Designing a nanobody against an acyl carrier protein

The site on this acyl carrier protein from Rhodobacterales posed a problem of mixed chemistry, with acidic side chains lying among hydrophobic ones across helices and loops. A binder had to cover the greasy groups without stripping water from carboxylates it could not pair. All structures and binding effects here were computed from a model's assessment of the interface, and none was measured.

Target: MSSIATITTSIAKVRSDLDPEWLEPDTRMRADLGLTSIDLLNVLALVTQSIGKKIMYEPLLLPEGKPRAELTIGELAAFVDDNLDAAEPDVVAM

Starting nanobody: QVQLQESGGGLVQAGGSLRLSCAASGNISSIGNVGWYRQAPGKEREFVAAIFDNGFTRYADSVKGRFTISRDNAKNTVYLQMNSLKPEDTAVYYCASDNKKYWGQGTQVTVSS

This is the structural model for those sequences.
């Protein structure tokens, strides 16, 4: 499952009134979908649970230490993809 | 408990316009988020346009710039203004609310060349 698909599915779990078919990379989570800060945190938790790897979301949510005003699905997907590349697997046996 | 009724379909020449309505009735305080979908014979139902309760709109690429979705919350009604109609827009048009939980019966739109 792609990062876009994982994120849209997670949004629909937090907001069951939203059809995943309506969600696109340029969709703004606050302005377009009306997600609250708590909704966003729940979406991030579900995304983390779905991919099975710990992601440090602080650089995404607090760029240069300042809260961002808006986040698109595409921006979240790009961040997740970048952090999948940086997230090393657990120590392998051997 | 929620009933949706489409209206406004019909036969129109290519380049013409139609305005579809989706009216909600029953035990509701608002129509909520509404999507329009269409199904041509032998094809799968496809997304056309959506309007959120906060006024945000979303359109399928095939209809952008030609169709406009709007809402009148006082009447619990959503409208789809279809301009510059093409024969490929021929389909039964359905509205749905609450993430496809409630559906209308559909209204036929036929665009002749």
């Amino acid at each position: 499952m792609s990062s876009i698909a994982t994120i849209t599915t997670s949004i629909a779990k937090v907001r069951s009134d939203l059809d995943p078919e309506w969600l696109e990379p340029d969709t703004r989570m606050r302005a377009d979908l009306g997600l609250t800060s708590i909704d966003l945190l729940n979406v991030l938790a579900l995304v983390t649970q779905s991919i099975g790897k710990k992601i440090m979301y602080e650089p995404l949510l607090l760029p240069e230490g300042k809260p961002r005003a808006e986040l698109t699905i595409g921006e979240l997907a790009a961040f997740v993809d970048d952090n999948l590349d940086a997230a090393e697997p657990d120590v392998v046996a051997m | 408990q929620v009933q949706l009724q489409e209206s406004g379909g019909g036969l129109v020449q290519a380049g013409g316009s139609l305005r579809l309505s989706c009216a909600a009735s029953g035990n509701i305080s608002s129509i909520g988020n509404v999507g329009w979908y269409r199904q041509a014979p032998g094809k799968e139902r496809e997304f056309v346009a959506a309007i959120f309760d906060n006024g945000f709109t979303r359109y399928a690429d095939s209809v952008k710039g030609r169709f406009t979705i709007s809402r009148d919350n006082a009447k619990n009604t959503v409208y789809l203004q279809m301009n510059s109609l093409k024969p490929e827009d021929t389909a039964v048009y359905y509205c749905a609310s609450d993430n496809k939980k409630y559906w209308g019966q559909g209204t036929q739109v036929t665009v002749s060349s």

Numbering runs sequentially along each chain and follows no antibody scheme. Each trial changed the reference, the best nanobody so far, and was compared with it.

1. V34→I/G35→S, in CDR1, was predicted to boost binding and became the reference. Both original residues only grazed target W22; S35 now rested against it, while I34 made no lasting target contact. The small added side chain may have filled space beside the indole, though the two changes were not tested separately.

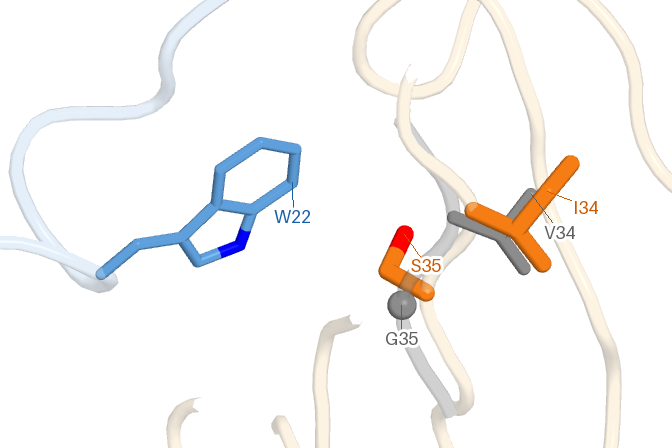
G35→S and V34→I near target W22, with old side chains gray, new ones orange and target residues blue. Each close-up shows one of several predicted models, with close polar atoms joined by dashes; the description keeps to bonds found in a majority of the models.

2. F52→Y/N99→A underperformed badly in silico, leaving no reliable binding geometry. In the reference, binder F52 in CDR2 lay against target L18, W22 and L33, and N99 in CDR3 hydrogen-bonded to the backbone of target S16 and L18. Either a hydroxyl in that greasy patch or loss of the amide could have been responsible.

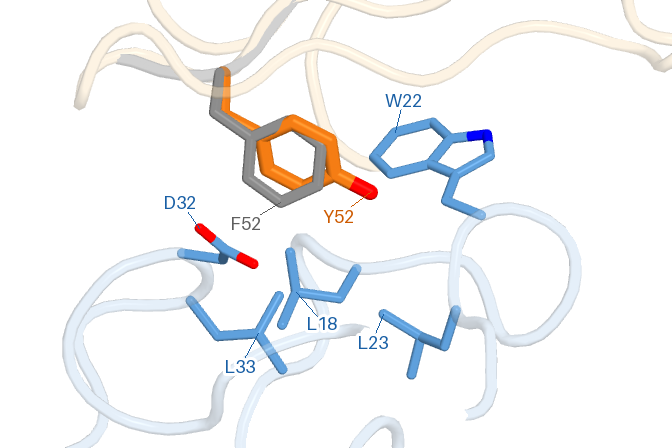
F52→Y laid onto the earlier pose, with target L18, W22 and L33.

3. N33→V/F52→L outperformed the reference in silico and replaced it. Binder N33 had hydrogen-bonded to target D17 and touched W22; valine kept both neighbors through packing alone. L52 retained target L18 and L33 but no longer reached W22. Compact aliphatic groups apparently suited this surface well enough to offset the lost hydrogen bonds.

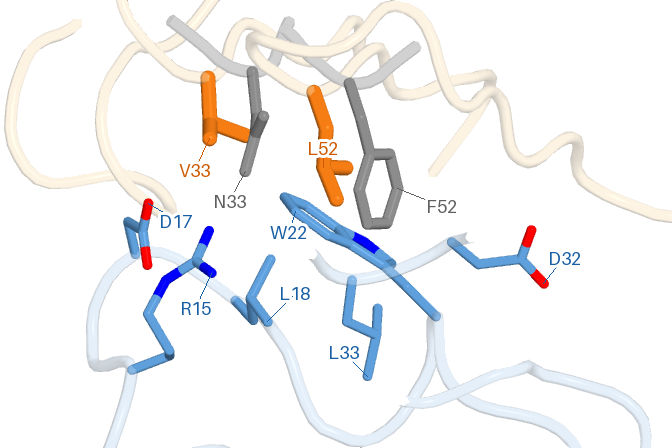
F52→L and N33→V among target D17, L18, W22 and L33.

4. V33→P/D53→T left predicted binding essentially unchanged, so the reference stayed. Proline sat against target D17 and W22 as valine had, consistent with their similar size. Neither residue at binder position 53 engaged the target steadily.

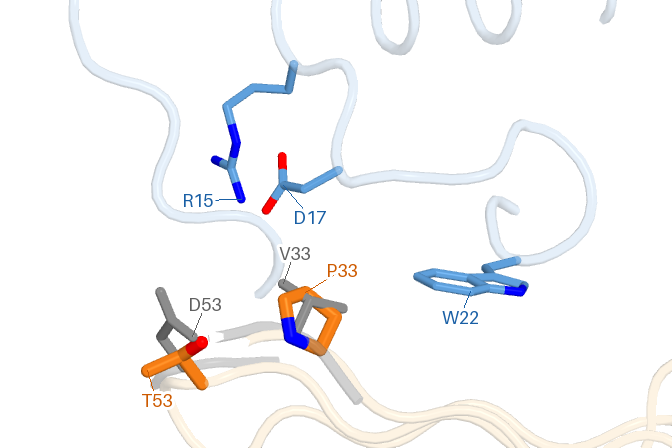
V33→P and D53→T with target R15, D17 and W22.

5. R58→L/K100→R was predicted to diminish binding sharply. Binder R58 had formed a salt bridge with target E24 and hydrogen bonds to T27 and the W22 backbone, while K100 paired with target D19. The variant docked differently, with L58 against target S37 and L41 and R100 paired with target D39. Leucine's lack of a polar group may have helped release the original pose.

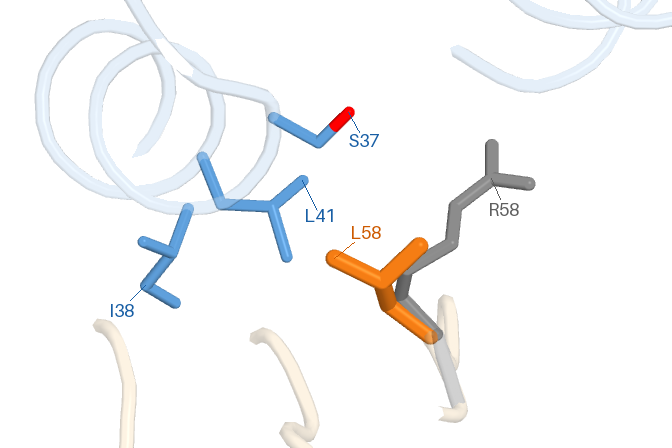
R58→L with the old binder laid onto the new pose, beside target S37, I38 and L41.

6. With V33→Y/D98→Y, the nanobody fell far behind in silico and could not be placed with confidence. Binder V33 had fitted against target D17 and W22, and D98 had only brushed target S16 and D17. Two large rings may have crowded this loop.

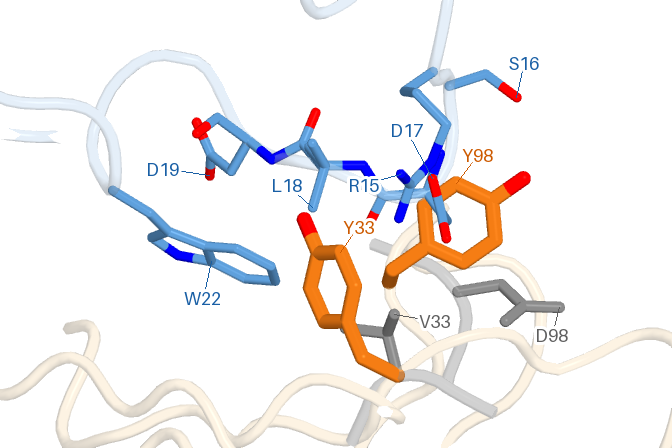
V33→Y and D98→Y laid onto the earlier pose, near target S16, D17 and W22.

7. N54→Q/R58→Y also underperformed heavily in silico, with no trustworthy complex. Binder N54 had hydrogen-bonded to the backbone of target D32, a bond that a longer amide might overshoot. Tyrosine, for its part, could not reproduce R58's charge pairing with target E24.

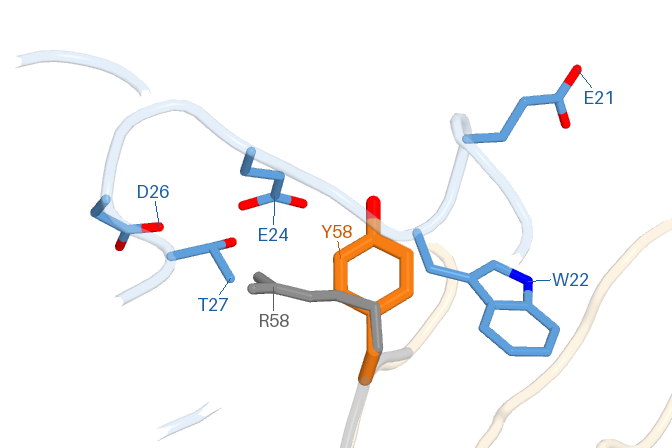
R58→Y laid onto the earlier pose, beside target W22, E24 and T27.

8. L52→F/N54→G brought a large predicted drop in binding, and the pose became uncertain. Glycine removed the amide that held target D32's backbone, while phenylalanine restored bulk beside target L18 and L33. Since F52 had supported a pose in earlier designs, the missing amide was a plausible contributor.

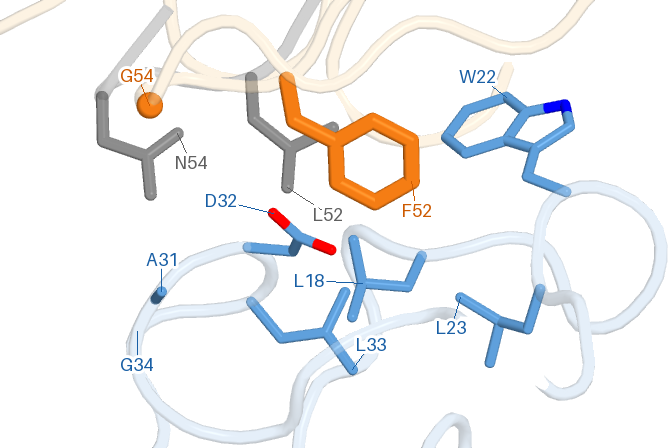
L52→F and N54→G near target L18, W22, D32 and L33.

9. S35→R/F56→L was predicted to diminish binding severely, and no dependable pose emerged. Arginine probably needed more room than binder S35 occupied against target W22, however acidic the surroundings. Leucine also took away the flat face that F56 had laid against target D32.

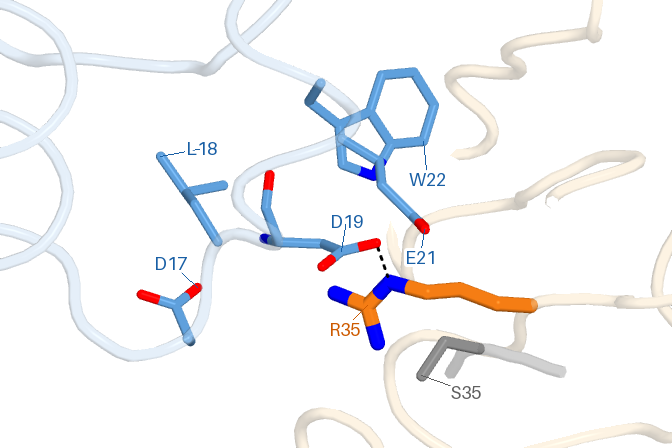
S35→R with target D19, E21 and W22.

10. D98→R/N99→K, in CDR3, underperformed by a wide margin in silico. Binder D98 had skimmed the target, and R98 found no steady partner. K99 still touched target L18 but lost asparagine's hydrogen bond to its backbone and the packing against target D17 and D19. Added positive charge apparently could not replace a well-placed amide.

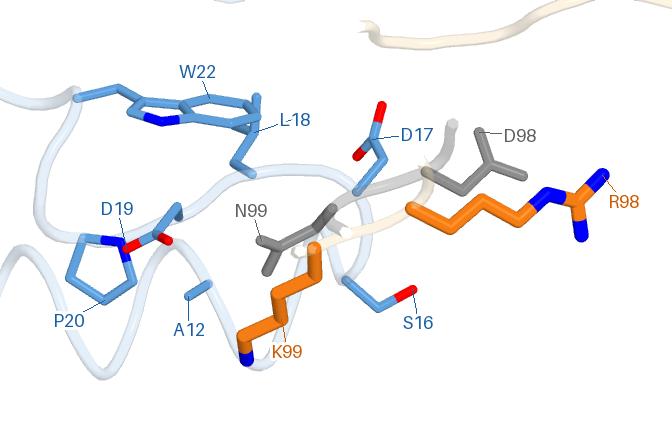
N99→K and D98→R beside target S16, D17, L18 and D19.

11. N54→E/F56→Y was predicted to diminish binding greatly. E54 lay against target D32, L33 and G34, but lacked N54's backbone hydrogen bond and brought one acid near another. Y56 kept the contact with target D32 and hydrogen-bonded to T27 and the W22 backbone, while binder R58 lost its bonds to those same partners. The hydroxyl thus seemed merely to take over existing bonds.

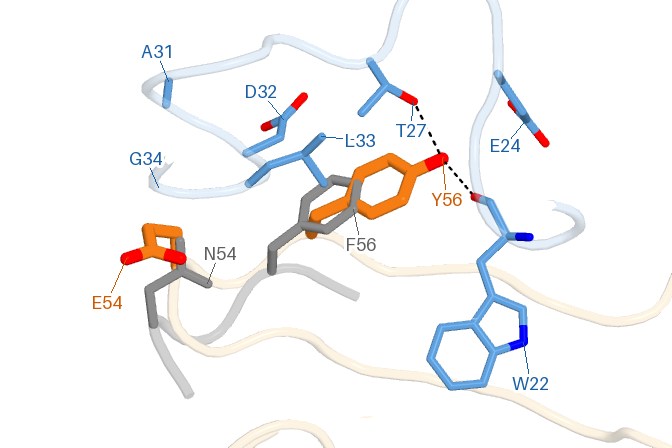
F56→Y and N54→E with target W22, T27, D32 and G34.

12. L52→F/F56→Y underperformed in silico. F52 added target W22 to leucine's contacts, and Y56 added a hydrogen bond to target T27. However, binder V33 lost its packing against target D17, as did N99 against target L18. The larger side chains may have eased the nanobody away from that loop.

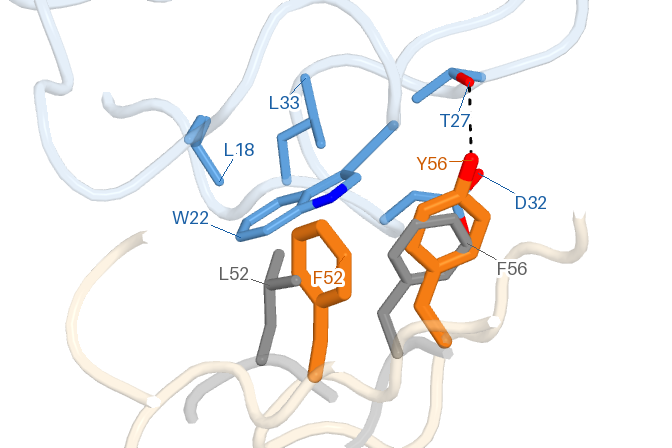
L52→F and F56→Y among target L18, W22, T27, D32 and L33.

13. For S35→V/L52→F, predicted binding fell steeply and no convincing pose remained. Binder S35 had touched target W22, and L52 the neighboring leucines. The previous trial had kept a pose with F52, so branching at position 35 was a reasonable suspect, though not an isolated one.

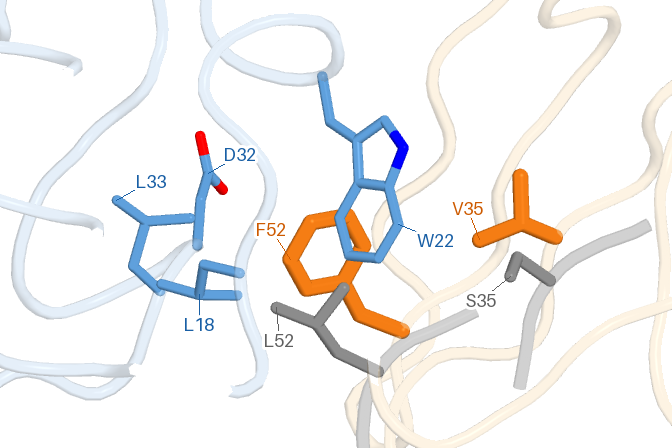
L52→F and S35→V near target L18, W22 and L33.

14. S35→A/R58→K was predicted to boost binding and was carried forward. Alanine preserved serine's contact with target W22 without a hydroxyl to bury. K58 kept the salt bridge to target E24 and the packing against W22, but gave up arginine's hydrogen bonds to T27 and the W22 backbone. Those bonds appeared dispensable.

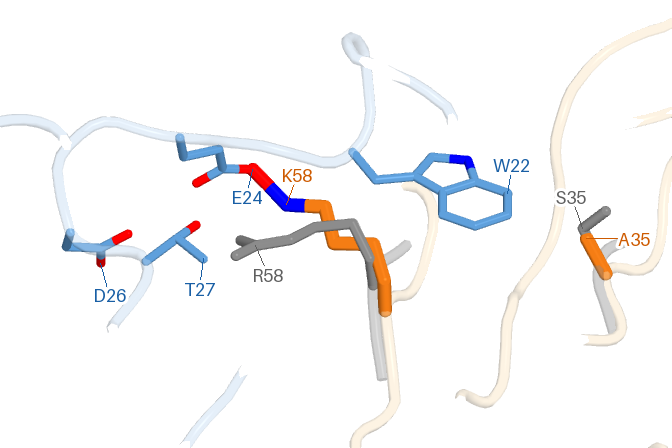
R58→K and S35→A beside target W22, E24 and T27.

15. V33→L/L52→V underperformed drastically in silico, with no credible docking. Both positions stayed aliphatic, which pointed to shape. Leucine may have been too long beside target D17 and W22, or valine too short to reach target L18 and L33.

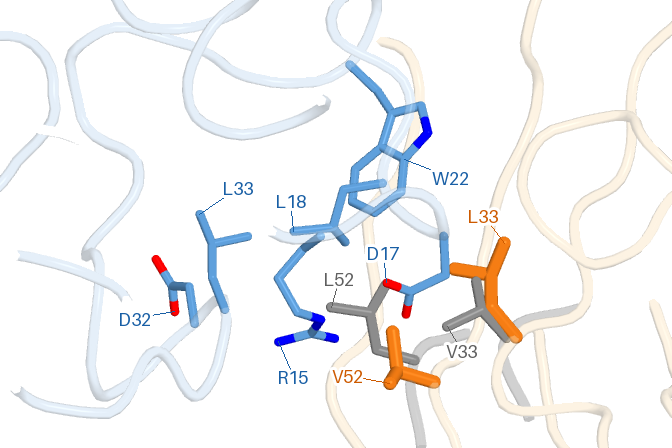
V33→L and L52→V with target D17, L18, W22 and L33.

16. A35→M/D98→E was predicted to diminish binding substantially. Where binder A35 had nestled against target W22, methionine only skirted it and target D17 and D19. E98 remained as marginal as aspartate beside target S16 and D17. The result again suggested little room at position 35.

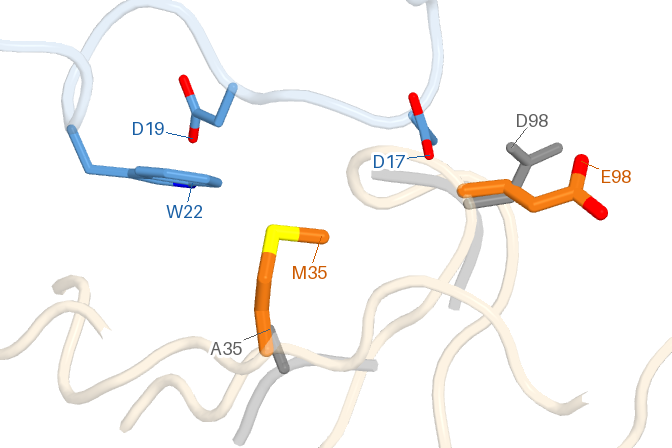
A35→M and D98→E near target D17, D19 and W22.

17. A50→V/K58→T outperformed the reference in silico and was kept. V50 met target W22 as alanine had, with more hydrophobic surface to offer. T58 also stayed against W22 and exchanged lysine's salt bridge to target E24 for a hydrogen bond, so positive charge was not required there. Binder F47 gained contact with target E21, and F56 with target T27, while V33 slipped from target D17 and binder D61 came unfavorably close to target E24. A snugger fit around the indole may have outweighed these costs.

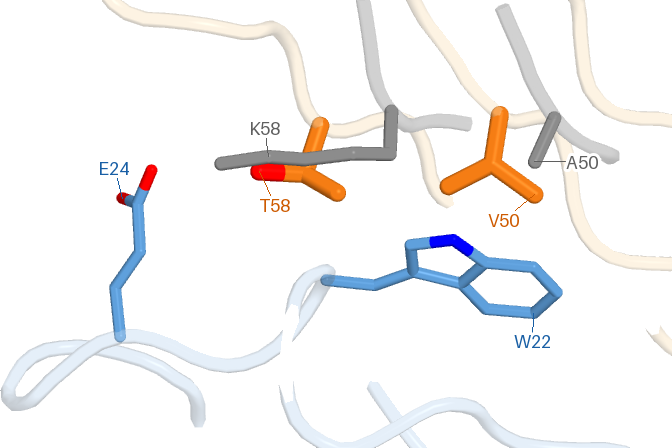
K58→T and A50→V beside target W22 and E24.

The best design came from trial 17 and far outperformed the starting nanobody in silico, with a confidently modelled interface. It carried N33→V/V34→I/G35→A/A50→V/F52→L/K58→T, the last position having begun as arginine.

Final nanobody: QVQLQESGGGLVQAGGSLRLSCAASGNISSIGVIAWYRQAPGKEREFVAVILDNGFTTYADSVKGRFTISRDNAKNTVYLQMNSLKPEDTAVYYCASDNKKYWGQGTQVTVSS

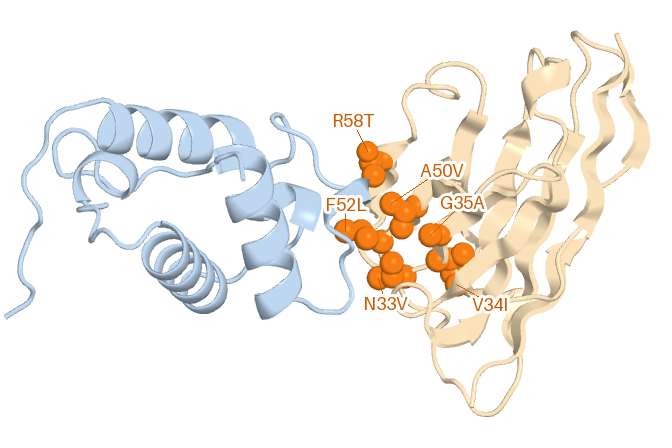
The final complex, with the target pale blue, the binder pale orange and side chains that differ from the start as orange spheres.

Overall, the predictions favored a close-fitting, largely nonpolar cradle for target W22, built from binder V33, A35, framework F47, V50, L52 and T58, with L52 also covering target L18 and L33. Position 35 did best when tiny, position 33 when compact, and position 52 as leucine. Around that core, they favored the amides of binder N54 and N99 for the target backbone at D32 and at S16 and L18, and F56 against target T27 and D32. The target's acids were met by binder K100 at D19, and by T58 and framework K64 at E24.

Because changes came in pairs, the warnings are inferences. The predictions argued against bulk at binder positions 33 and 35, leucine or tyrosine at 58, replacing F56 or either amide, and adding positive charge simply because the target is acidic.